User: What surface of the target does this nanobody cover? The protein is suppressor of cytokine signaling 1b from Astyanax mexicanus, possibly just one domain of it.

Target sequence: QSGVCLRMVQHNDPPDHAAAPQGPPQPTEVPPASSAPQTHFHPFRHQRDRNLITQAADYLARSGFYWGPLDVDEAHARLASLPVGTFLIRDSTQTDIFFTLSYRAEDGPTSVRVLLKNGTFSLDGSKHSFPCIFSLLDFYITSPKKSLKRPYRGDAPQTLQDLSRRAVVRTYGRDSIDRLPVSSGLKDFVNSYPFSI

Starting nanobody: QVQLVESGGGLVRTGGSLRLSCAASGSISSIDMFKWYRQAPGLQREWIATIESRGRTFYASSVEGRFTGSRENEETVYLYLNNLEPEDTAVYYCEVVVRPYFRRYWGQGTQVTVSS

Co-folded model of the target and the binder:
């Protein structure tokens, strides 16, 4: 649970996700519930929840394993041929739920919704709660009964910058980045996605 | 912004074949993948195929083995519809997904009608 997202929180950045007002008003199959009926006119019950989702979405956009509005059937088609424990994050279609975790279980692909309740993240049906979605993922990757092993990033090659940033976090730990004897520009780069996964 | 134009639909008999095309214009270098959907009257839109920029394809089980997607170039993809049955009658839509925020664009669709 070390290295929770909140320690590295930047100022709230405007994310451009499925939850944000998605532009062209074409016939879309995705209801614009959280972003387009001007749900931004109605603040979340808690400003904390809006900040948490905005931060999560921004980090997920840099993760390589966030697939946005990927349909469930396609998510499962992609996962079916992958090793057990492979996972991705995608948008949920329900207005009060923003993200869905899809992964390859032993008996095939499956999906579970990521809930945000009282400022913490959890999988639907689980008693465990976490301060951010990356802490949630780390828990299930390292758990003895773990169902998760590695993220699915597709076939696109990862950049050297992406690989190096994660390697720095894996080597030194999120909490040590600000103390490294490197330039502030390198610290800012690592802190823009301070996770090993 | 990306604009899409589907074409190639029409009327065909059971067992026949069609080739649909989807041509993209605008900010095409930001396109991550092309997808095909279809929607029969009164039903929900159904994902049927994805064609990734590197050429890998994925299919819904309902069409696997009969439909083949291919990428002509950065801006154009095809969907080959073979062994068509009346249940394949639908409006077929092309969609593109643009990273990093997965903004989606699609066209007006092209009608495929399969008669017995």
């Amino acid at each position: 649970q070390s290295g929770v997202c909140l320690r590295m929180v930047q100022h709230n950045d405007p994310p451009d996700h499925a939850a944000a007002p998605q532009g062209p008003p074409q016939p879309t199959e995705v209801p614009p519930a959280s972003s387009a009926p001007q749900t931004h006119f109605h603040p979340f019950r808690h400003q904390r929840d809006r900040n948490l989702i905005t931060q999560a979405a921004d980090y997920l956009a840099r993760s390589g394993f966030y697939w946005g509005p990927l349909d469930v059937d396609e998510a499962h088609a992609r996962l079916a041929s992958l090793p057990v424990g492979t996972f991705l994050i995608r948008d949920s279609t329900q207005t009060d739920i923003f993200f869905t975790l899809s992964y390859r279980a032993e008996d095939g692909p499956t999906s579970v919704r990521v809930l945000l309740k009282n400022g913490t993240f959890s999988l639907d049906g689980s008693k465990h709660s976490f301060p951010c979605i990356f802490s949630l993922l780390d828990f299930y990757i390292t758990s003895p009964k773990k169902s998760l092993k590695r993220p699915y990033r597709g076939d696109a090659p990862q950049t050297l910058q992406d690989l190096s940033r994660r390697a720095v976090v894996r080597t030194y730990g999120r909490d040590s980045i600000d103390r490294l004897p490197v330039s502030s520009g390198l610290k800012d780069f690592v802190n823009s996605y301070p996770f090993s996964i | 912004q990306v604009q899409l134009v589907e074409s190639g639909g029409g009327l065909v008999r059971t067992g026949g074949s069609l080739r649909l095309s989807c041509a993209a214009s605008g900010s095409i270098s930001s396109i991550d993948m092309f997808k095909w959907y279809r929607q029969a009257p009164g039903l929900q839109r159904e994902w049927i195929a994805t064609i990734e920029s590197r050429g890998r394809t994925f299919y819904a089980s309902s069409v696997e083995g009969r439909f083949t997607g291919s990428r002509e170039n950065e801006e154009t993809v095809y969907l080959y519809l073979n062994n068509l049955e009346p249940e394949d009658t639908a409006v077929y839509y092309c969609e593109v997904v643009v990273r990093p925020y997965f903004r989606r664009y699609w066209g007006q669709g092209t009608q495929v009608t399969v008669s017995s």

Advisor: It covers a helical patch carrying the target's Asp73, Glu74, Ala77 and Arg78, a neighbouring loop from Tyr66 to Pro69, and a second loop around Asp155. Residues are numbered sequentially along each chain, not by an antibody scheme. All structures and binding effects here are model predictions, and experiments might show otherwise.

User: What does Arg54→Asn do in the nanobody's CDR2?

Advisor: It is predicted to be severely damaging. Arg54 lies against the target's Asp155 and Ala156, and the mutant has no reliable docked arrangement. Losing a long, positive side chain beside an aspartate may matter in this starting context, though the new contacts cannot be read.

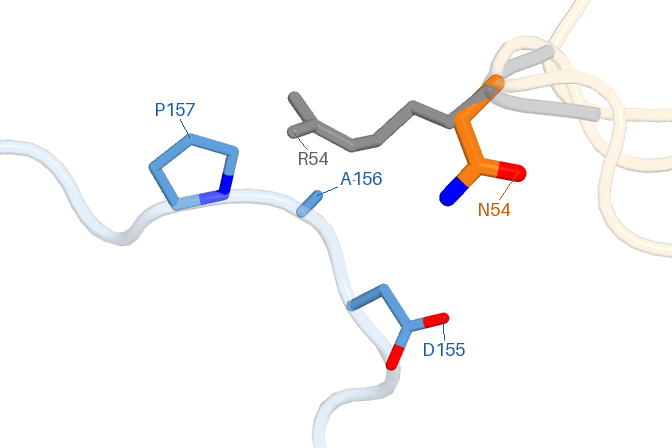
Arg54→Asn is overlaid on the earlier pose near target Asp155, Ala156 and Pro157, with the old side chain gray, the new one orange and target residues blue. The close-ups each come from a single predicted structure, whose polar contacts are dashed; a bond that most other predictions lack is treated as absent in the text.

User: And Tyr101→Lys, in CDR3?

Advisor: This ranks far worse than the starting design. Tyr101 rests against the target's Ala61, whereas the lysine mutant cannot be placed with confidence. A flexible, charged chain may be a poor substitute for a ring against that small nonpolar residue.

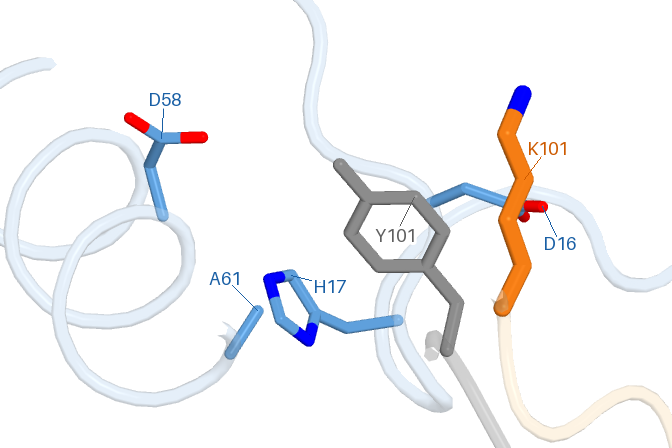
Tyr101→Lys is overlaid on the earlier pose near target Asp16, His17, Asp58 and Ala61.

User: What about its neighbour, Phe102→Asp?

Advisor: That change is expected to reduce affinity sharply. Phe102 lies across the target's Tyr66, Trp67, Gly68 and Pro69, and with aspartate the binding mode becomes uncertain. A small carboxylate is probably ill suited to covering aromatic rings and a proline.

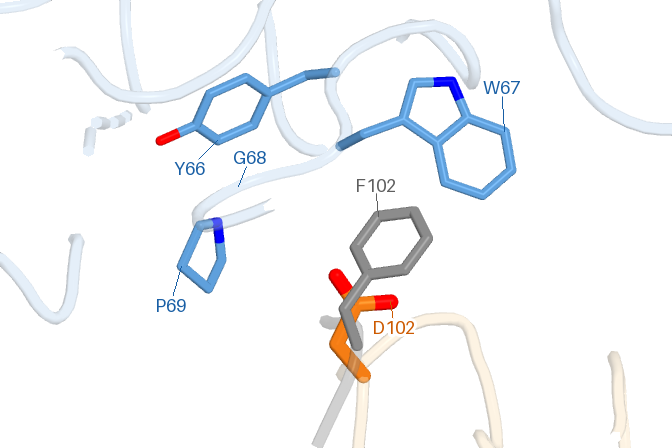
Phe102→Asp is shown with target Tyr66, Trp67, Gly68 and Pro69.

User: How does Arg56→Asn fare in CDR2?

Advisor: It is predicted to diminish binding greatly. Arg56 sits against the target's Asp155, and no dependable complex emerges with asparagine. The shorter, neutral side chain presumably gives up both reach and charge attraction.

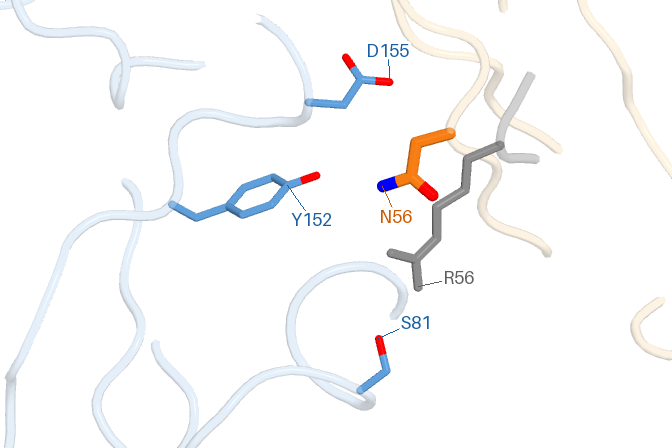
Arg56→Asn is shown with target Ser81, Tyr152 and Asp155.

User: What happens with Arg99→Leu in CDR3?

Advisor: The mutant ranks much worse. Arg99 only grazes the target's Tyr66 and Trp67, yet leucine leaves the docking unresolved. So light a contact does not explain so large a loss.

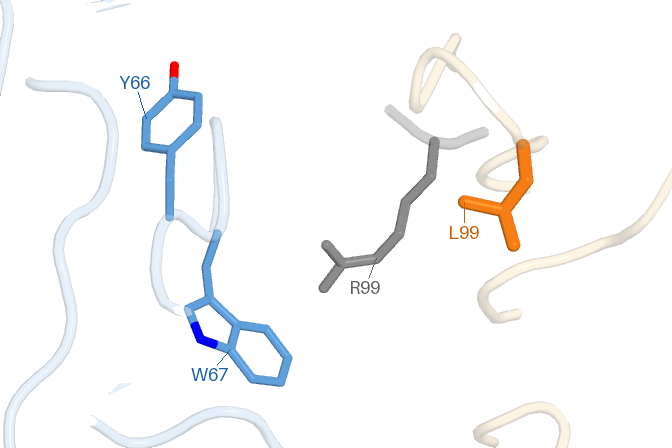
Arg99→Leu is overlaid on the earlier pose near target Tyr66 and Trp67.

User: And Tyr101→His?

Advisor: It is predicted to be very damaging in the starting design. Histidine keeps a ring where tyrosine meets the target's Ala61, but a smaller, more polar one, and the mutant finds no convincing placement. Aromatic character alone seems insufficient in this setting.

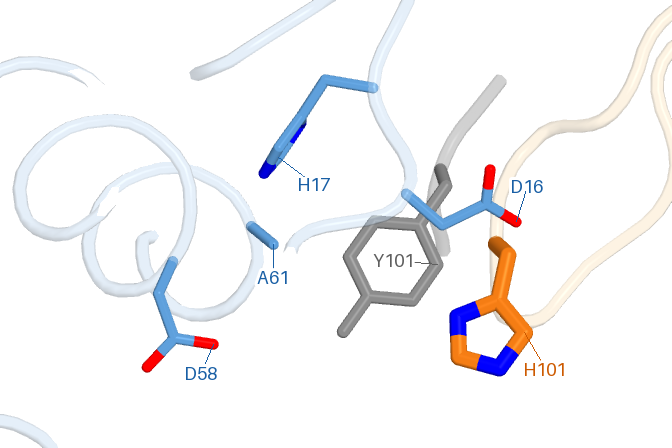
Tyr101→His is overlaid on the earlier pose near target Asp16, His17, Asp58 and Ala61.

User: What about Phe58→Gln in CDR2 together with Arg103→Ser in CDR3?

Advisor: The pair is expected to reduce affinity substantially. Phe58 lies against the target's Arg78, while Arg103 has no consistent partner, and the mutant's pose is unreliable. A ring can pair favourably with arginine's flat, charged end, so its loss is a plausible cause, but the two changes cannot be separated.

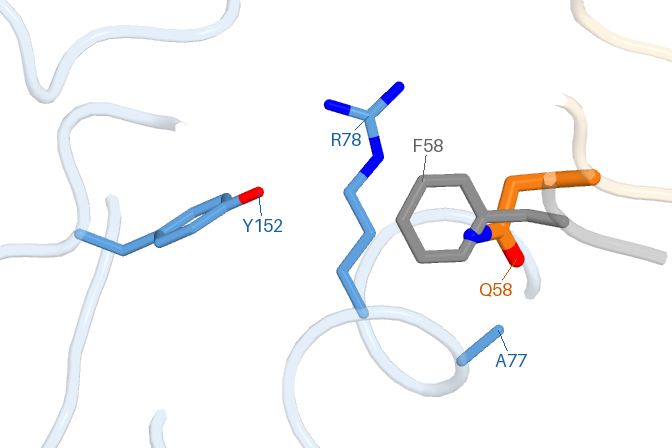
Phe58→Gln is shown with target Ala77, Arg78 and Tyr152.

User: What does Glu52→Asn do in CDR2?

Advisor: It ranks far worse. Glu52 forms a salt bridge with the target's Arg78, but also sits near the like-charged Asp155. Asparagine removes both charge interactions, and the complex is no longer well defined. The bridge appears to be worth more than the repulsion costs.

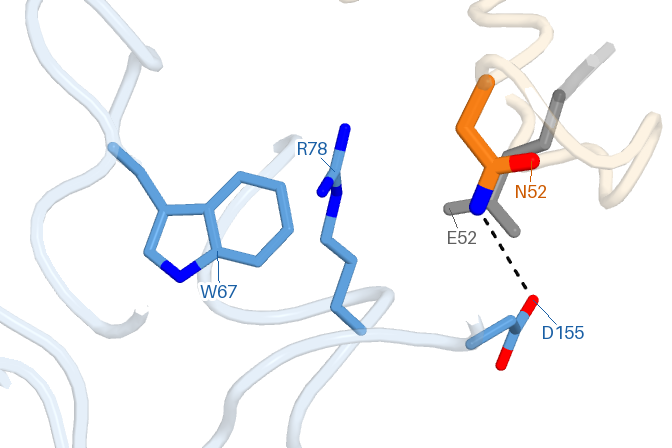
Glu52→Asn is shown with target Trp67, Arg78 and Asp155.

User: How about Tyr101→Arg?

Advisor: Arginine is predicted to diminish binding steeply. Tyrosine's contact with the target's Ala61 gives way to an uncertain pose. As with lysine, a long positive side chain does not seem to replace the ring.

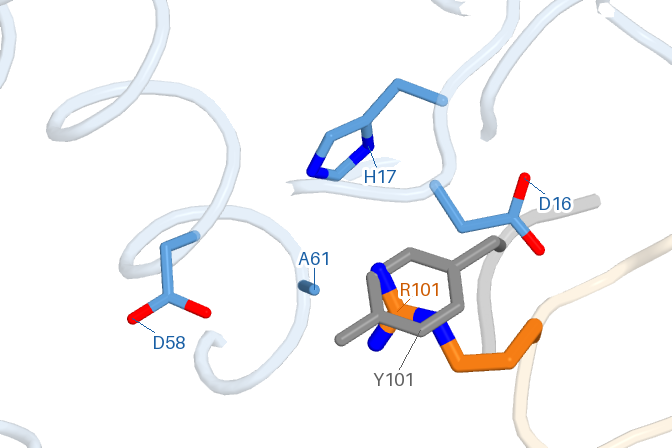
Tyr101→Arg is overlaid on the earlier pose near target Asp16, His17, Asp58 and Ala61.

User: And Tyr101→Gly?

Advisor: This too ranks much worse. Glycine has no side chain to offer the target's Ala61, and no trustworthy arrangement results. It may also loosen CDR3, so the tyrosine could matter for loop shape as well as contact.

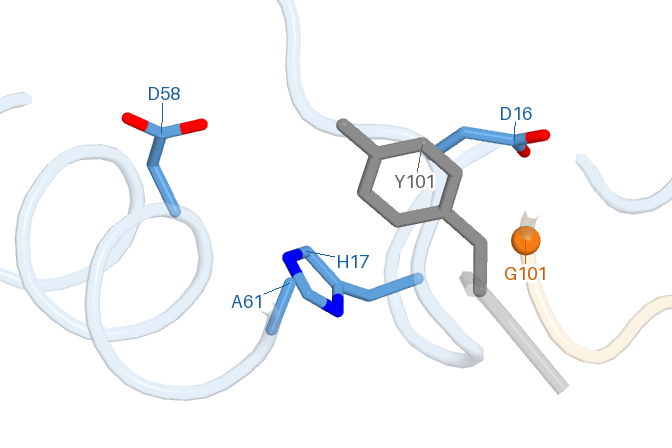
Tyr101→Gly is overlaid on the earlier pose near target Asp16, His17, Asp58 and Ala61.

User: What is the outcome of Arg99→Tyr?

Advisor: It is predicted to be highly damaging. Arginine's faint contact with the target's Tyr66 and Trp67 is replaced by no clear binding mode. Since leucine fares similarly, arginine's charge or hydrogen bonding may matter, though its starting contacts do not show how.

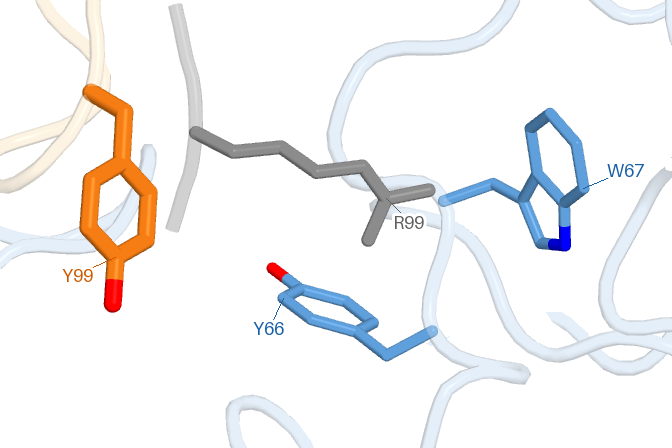
Arg99→Tyr is overlaid on the earlier pose near target Tyr66 and Trp67.

User: What about Arg103→Leu?

Advisor: It is expected to enhance affinity, and this mutant becomes the working design. Arg103 has no lasting contact, whereas leucine settles against the target's Pro31, a nonpolar ring that suits a hydrocarbon side chain. That contact may account for the gain, even though the nanobody's Arg54 stops resting on the target's Asp155.

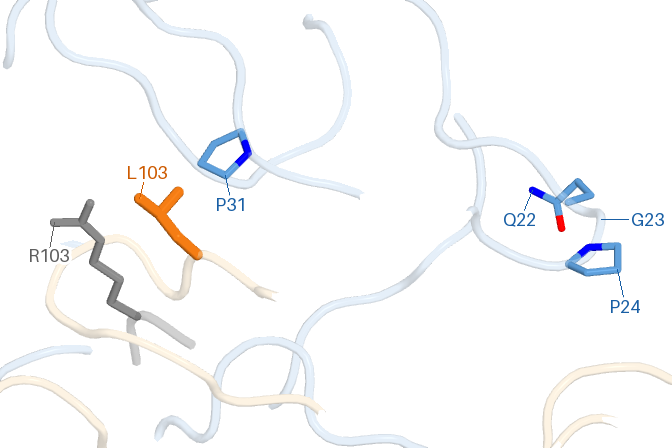
Arg103→Leu is shown with target Gln22, Gly23, Pro24 and Pro31.

User: From there, what does Leu103→Gly do?

Advisor: It ranks worse than the working design, so leucine stays. Glycine loses the contact with the target's Pro31, and the interface shifts elsewhere. The nanobody's Glu52 gains a hydrogen bond to target Tyr152, and its Ser53 and the backbone of Arg54 gain hydrogen bonds to target Asp155. However, its Tyr37 loses a hydrogen bond to target Asp71, while its Trp47 and Thr50 lose packing against target Asp73 and Glu74, respectively. The new bonds apparently fail to make up for these losses.

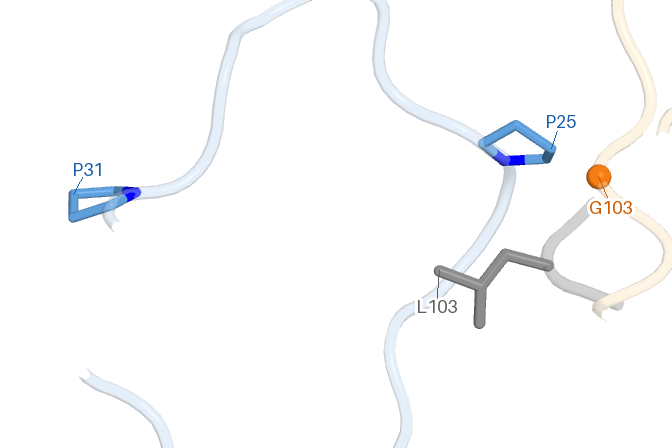
Leu103→Gly is shown with target Pro25 and Pro31.

User: And Tyr59→Arg in CDR2 combined with Phe102→Leu?

Advisor: Together they are predicted to diminish binding greatly, and neither is kept. Position 59 just brushes the target's Ala77 with either side chain. Leu102 still meets the target's Tyr66 and Trp67 but no longer covers Gly68 and Pro69. The nanobody's Arg56 also loses the salt bridge it makes to target Asp155 in the working design, although Glu52 and Arg54 gain contacts on that loop. Reduced coverage at 102 would fit the aspartate result, but the change at 59 may contribute.

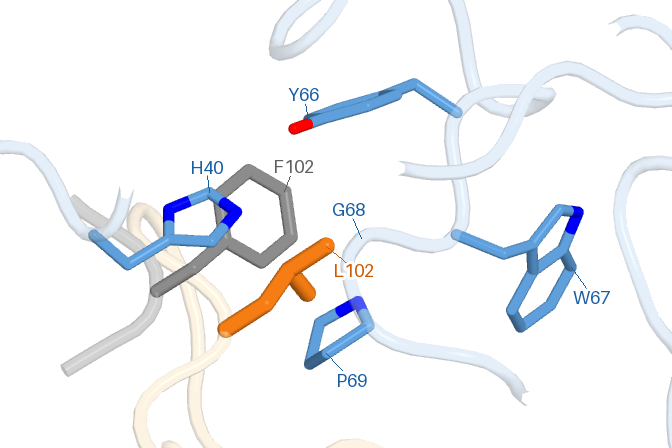
Phe102→Leu is shown with target His40, Tyr66, Trp67, Gly68 and Pro69.

User: What about Arg54→Asn and Tyr101→His together in the working design?

Advisor: The combination is predicted to be advantageous, and both changes are carried forward. With Leu103 present, Arg54 only skims the target's Ala156 and Pro157, while Asn54 forms a hydrogen bond to Asp155, as an amide readily can with a carboxylate. Tyr101 has no stable contact in this background, and His101 lightly touches the target's His40. The nanobody's Arg104 loses its contact with target Pro69.

Each change alone ranks far worse in the starting design. Perhaps the old side chains have less to contribute once Leu103 is present, but neither change is isolated in this background, so neither can take the credit.

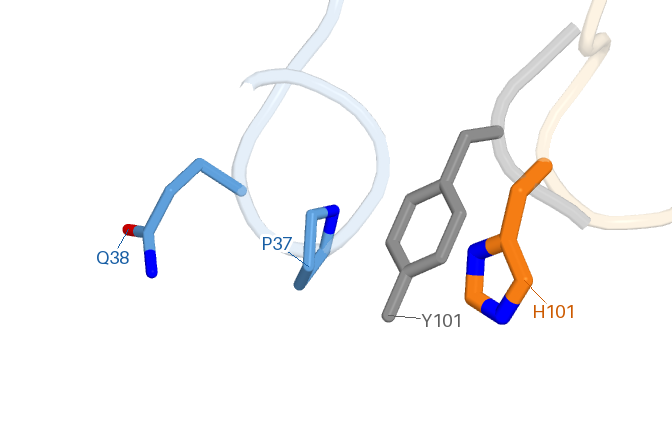
Tyr101→His is shown with target Pro37 and Gln38.

User: Which design is best overall?

Advisor: The one combining Arg103→Leu, Arg54→Asn and Tyr101→His. It ranks far better than the start, and its interface is predicted with confidence.

Final nanobody: QVQLVESGGGLVRTGGSLRLSCAASGSISSIDMFKWYRQAPGLQREWIATIESNGRTFYASSVEGRFTGSRENEETVYLYLNNLEPEDTAVYYCEVVVRPHFLRYWGQGTQVTVSS

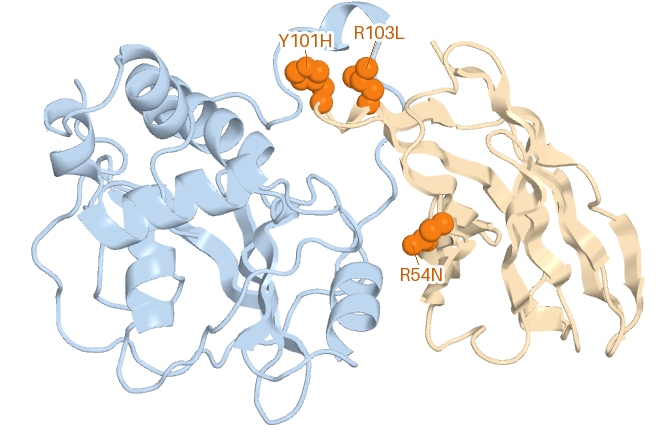
The whole final complex shows the target in pale blue and the nanobody in pale orange, with side chains that differ from the start as orange spheres.

User: So what does this target want from a binder?

Advisor: The predictions favor matched charges and aromatic cover. Around the helical patch, the nanobody's Lys35 makes a salt bridge to target Glu74, Trp47 and Thr50 hydrogen-bond to that same residue, and Tyr37 bonds to target Asp71, though none of these four is varied. The target's Arg78 is served by an acid at binder position 52 and a ring at 58. Its Asp155 takes a salt bridge from Arg56 and, in the final context, a hydrogen bond from Asn54.

In CDR3, the predictions favor phenylalanine at 102 across the target's Tyr66 to Pro69, and arginine at 99, which ends up hydrogen-bonded to the backbone of target Tyr66. Leucine is preferred at 103, although its contact with target Pro31 is not among the final design's main ones.

They argue against removing the charges at 52, 56 or 99, putting an acid at 102, or trimming 103 to glycine. Positions 54 and 101 depend on context: asparagine and histidine are favored there only as a pair alongside Leu103.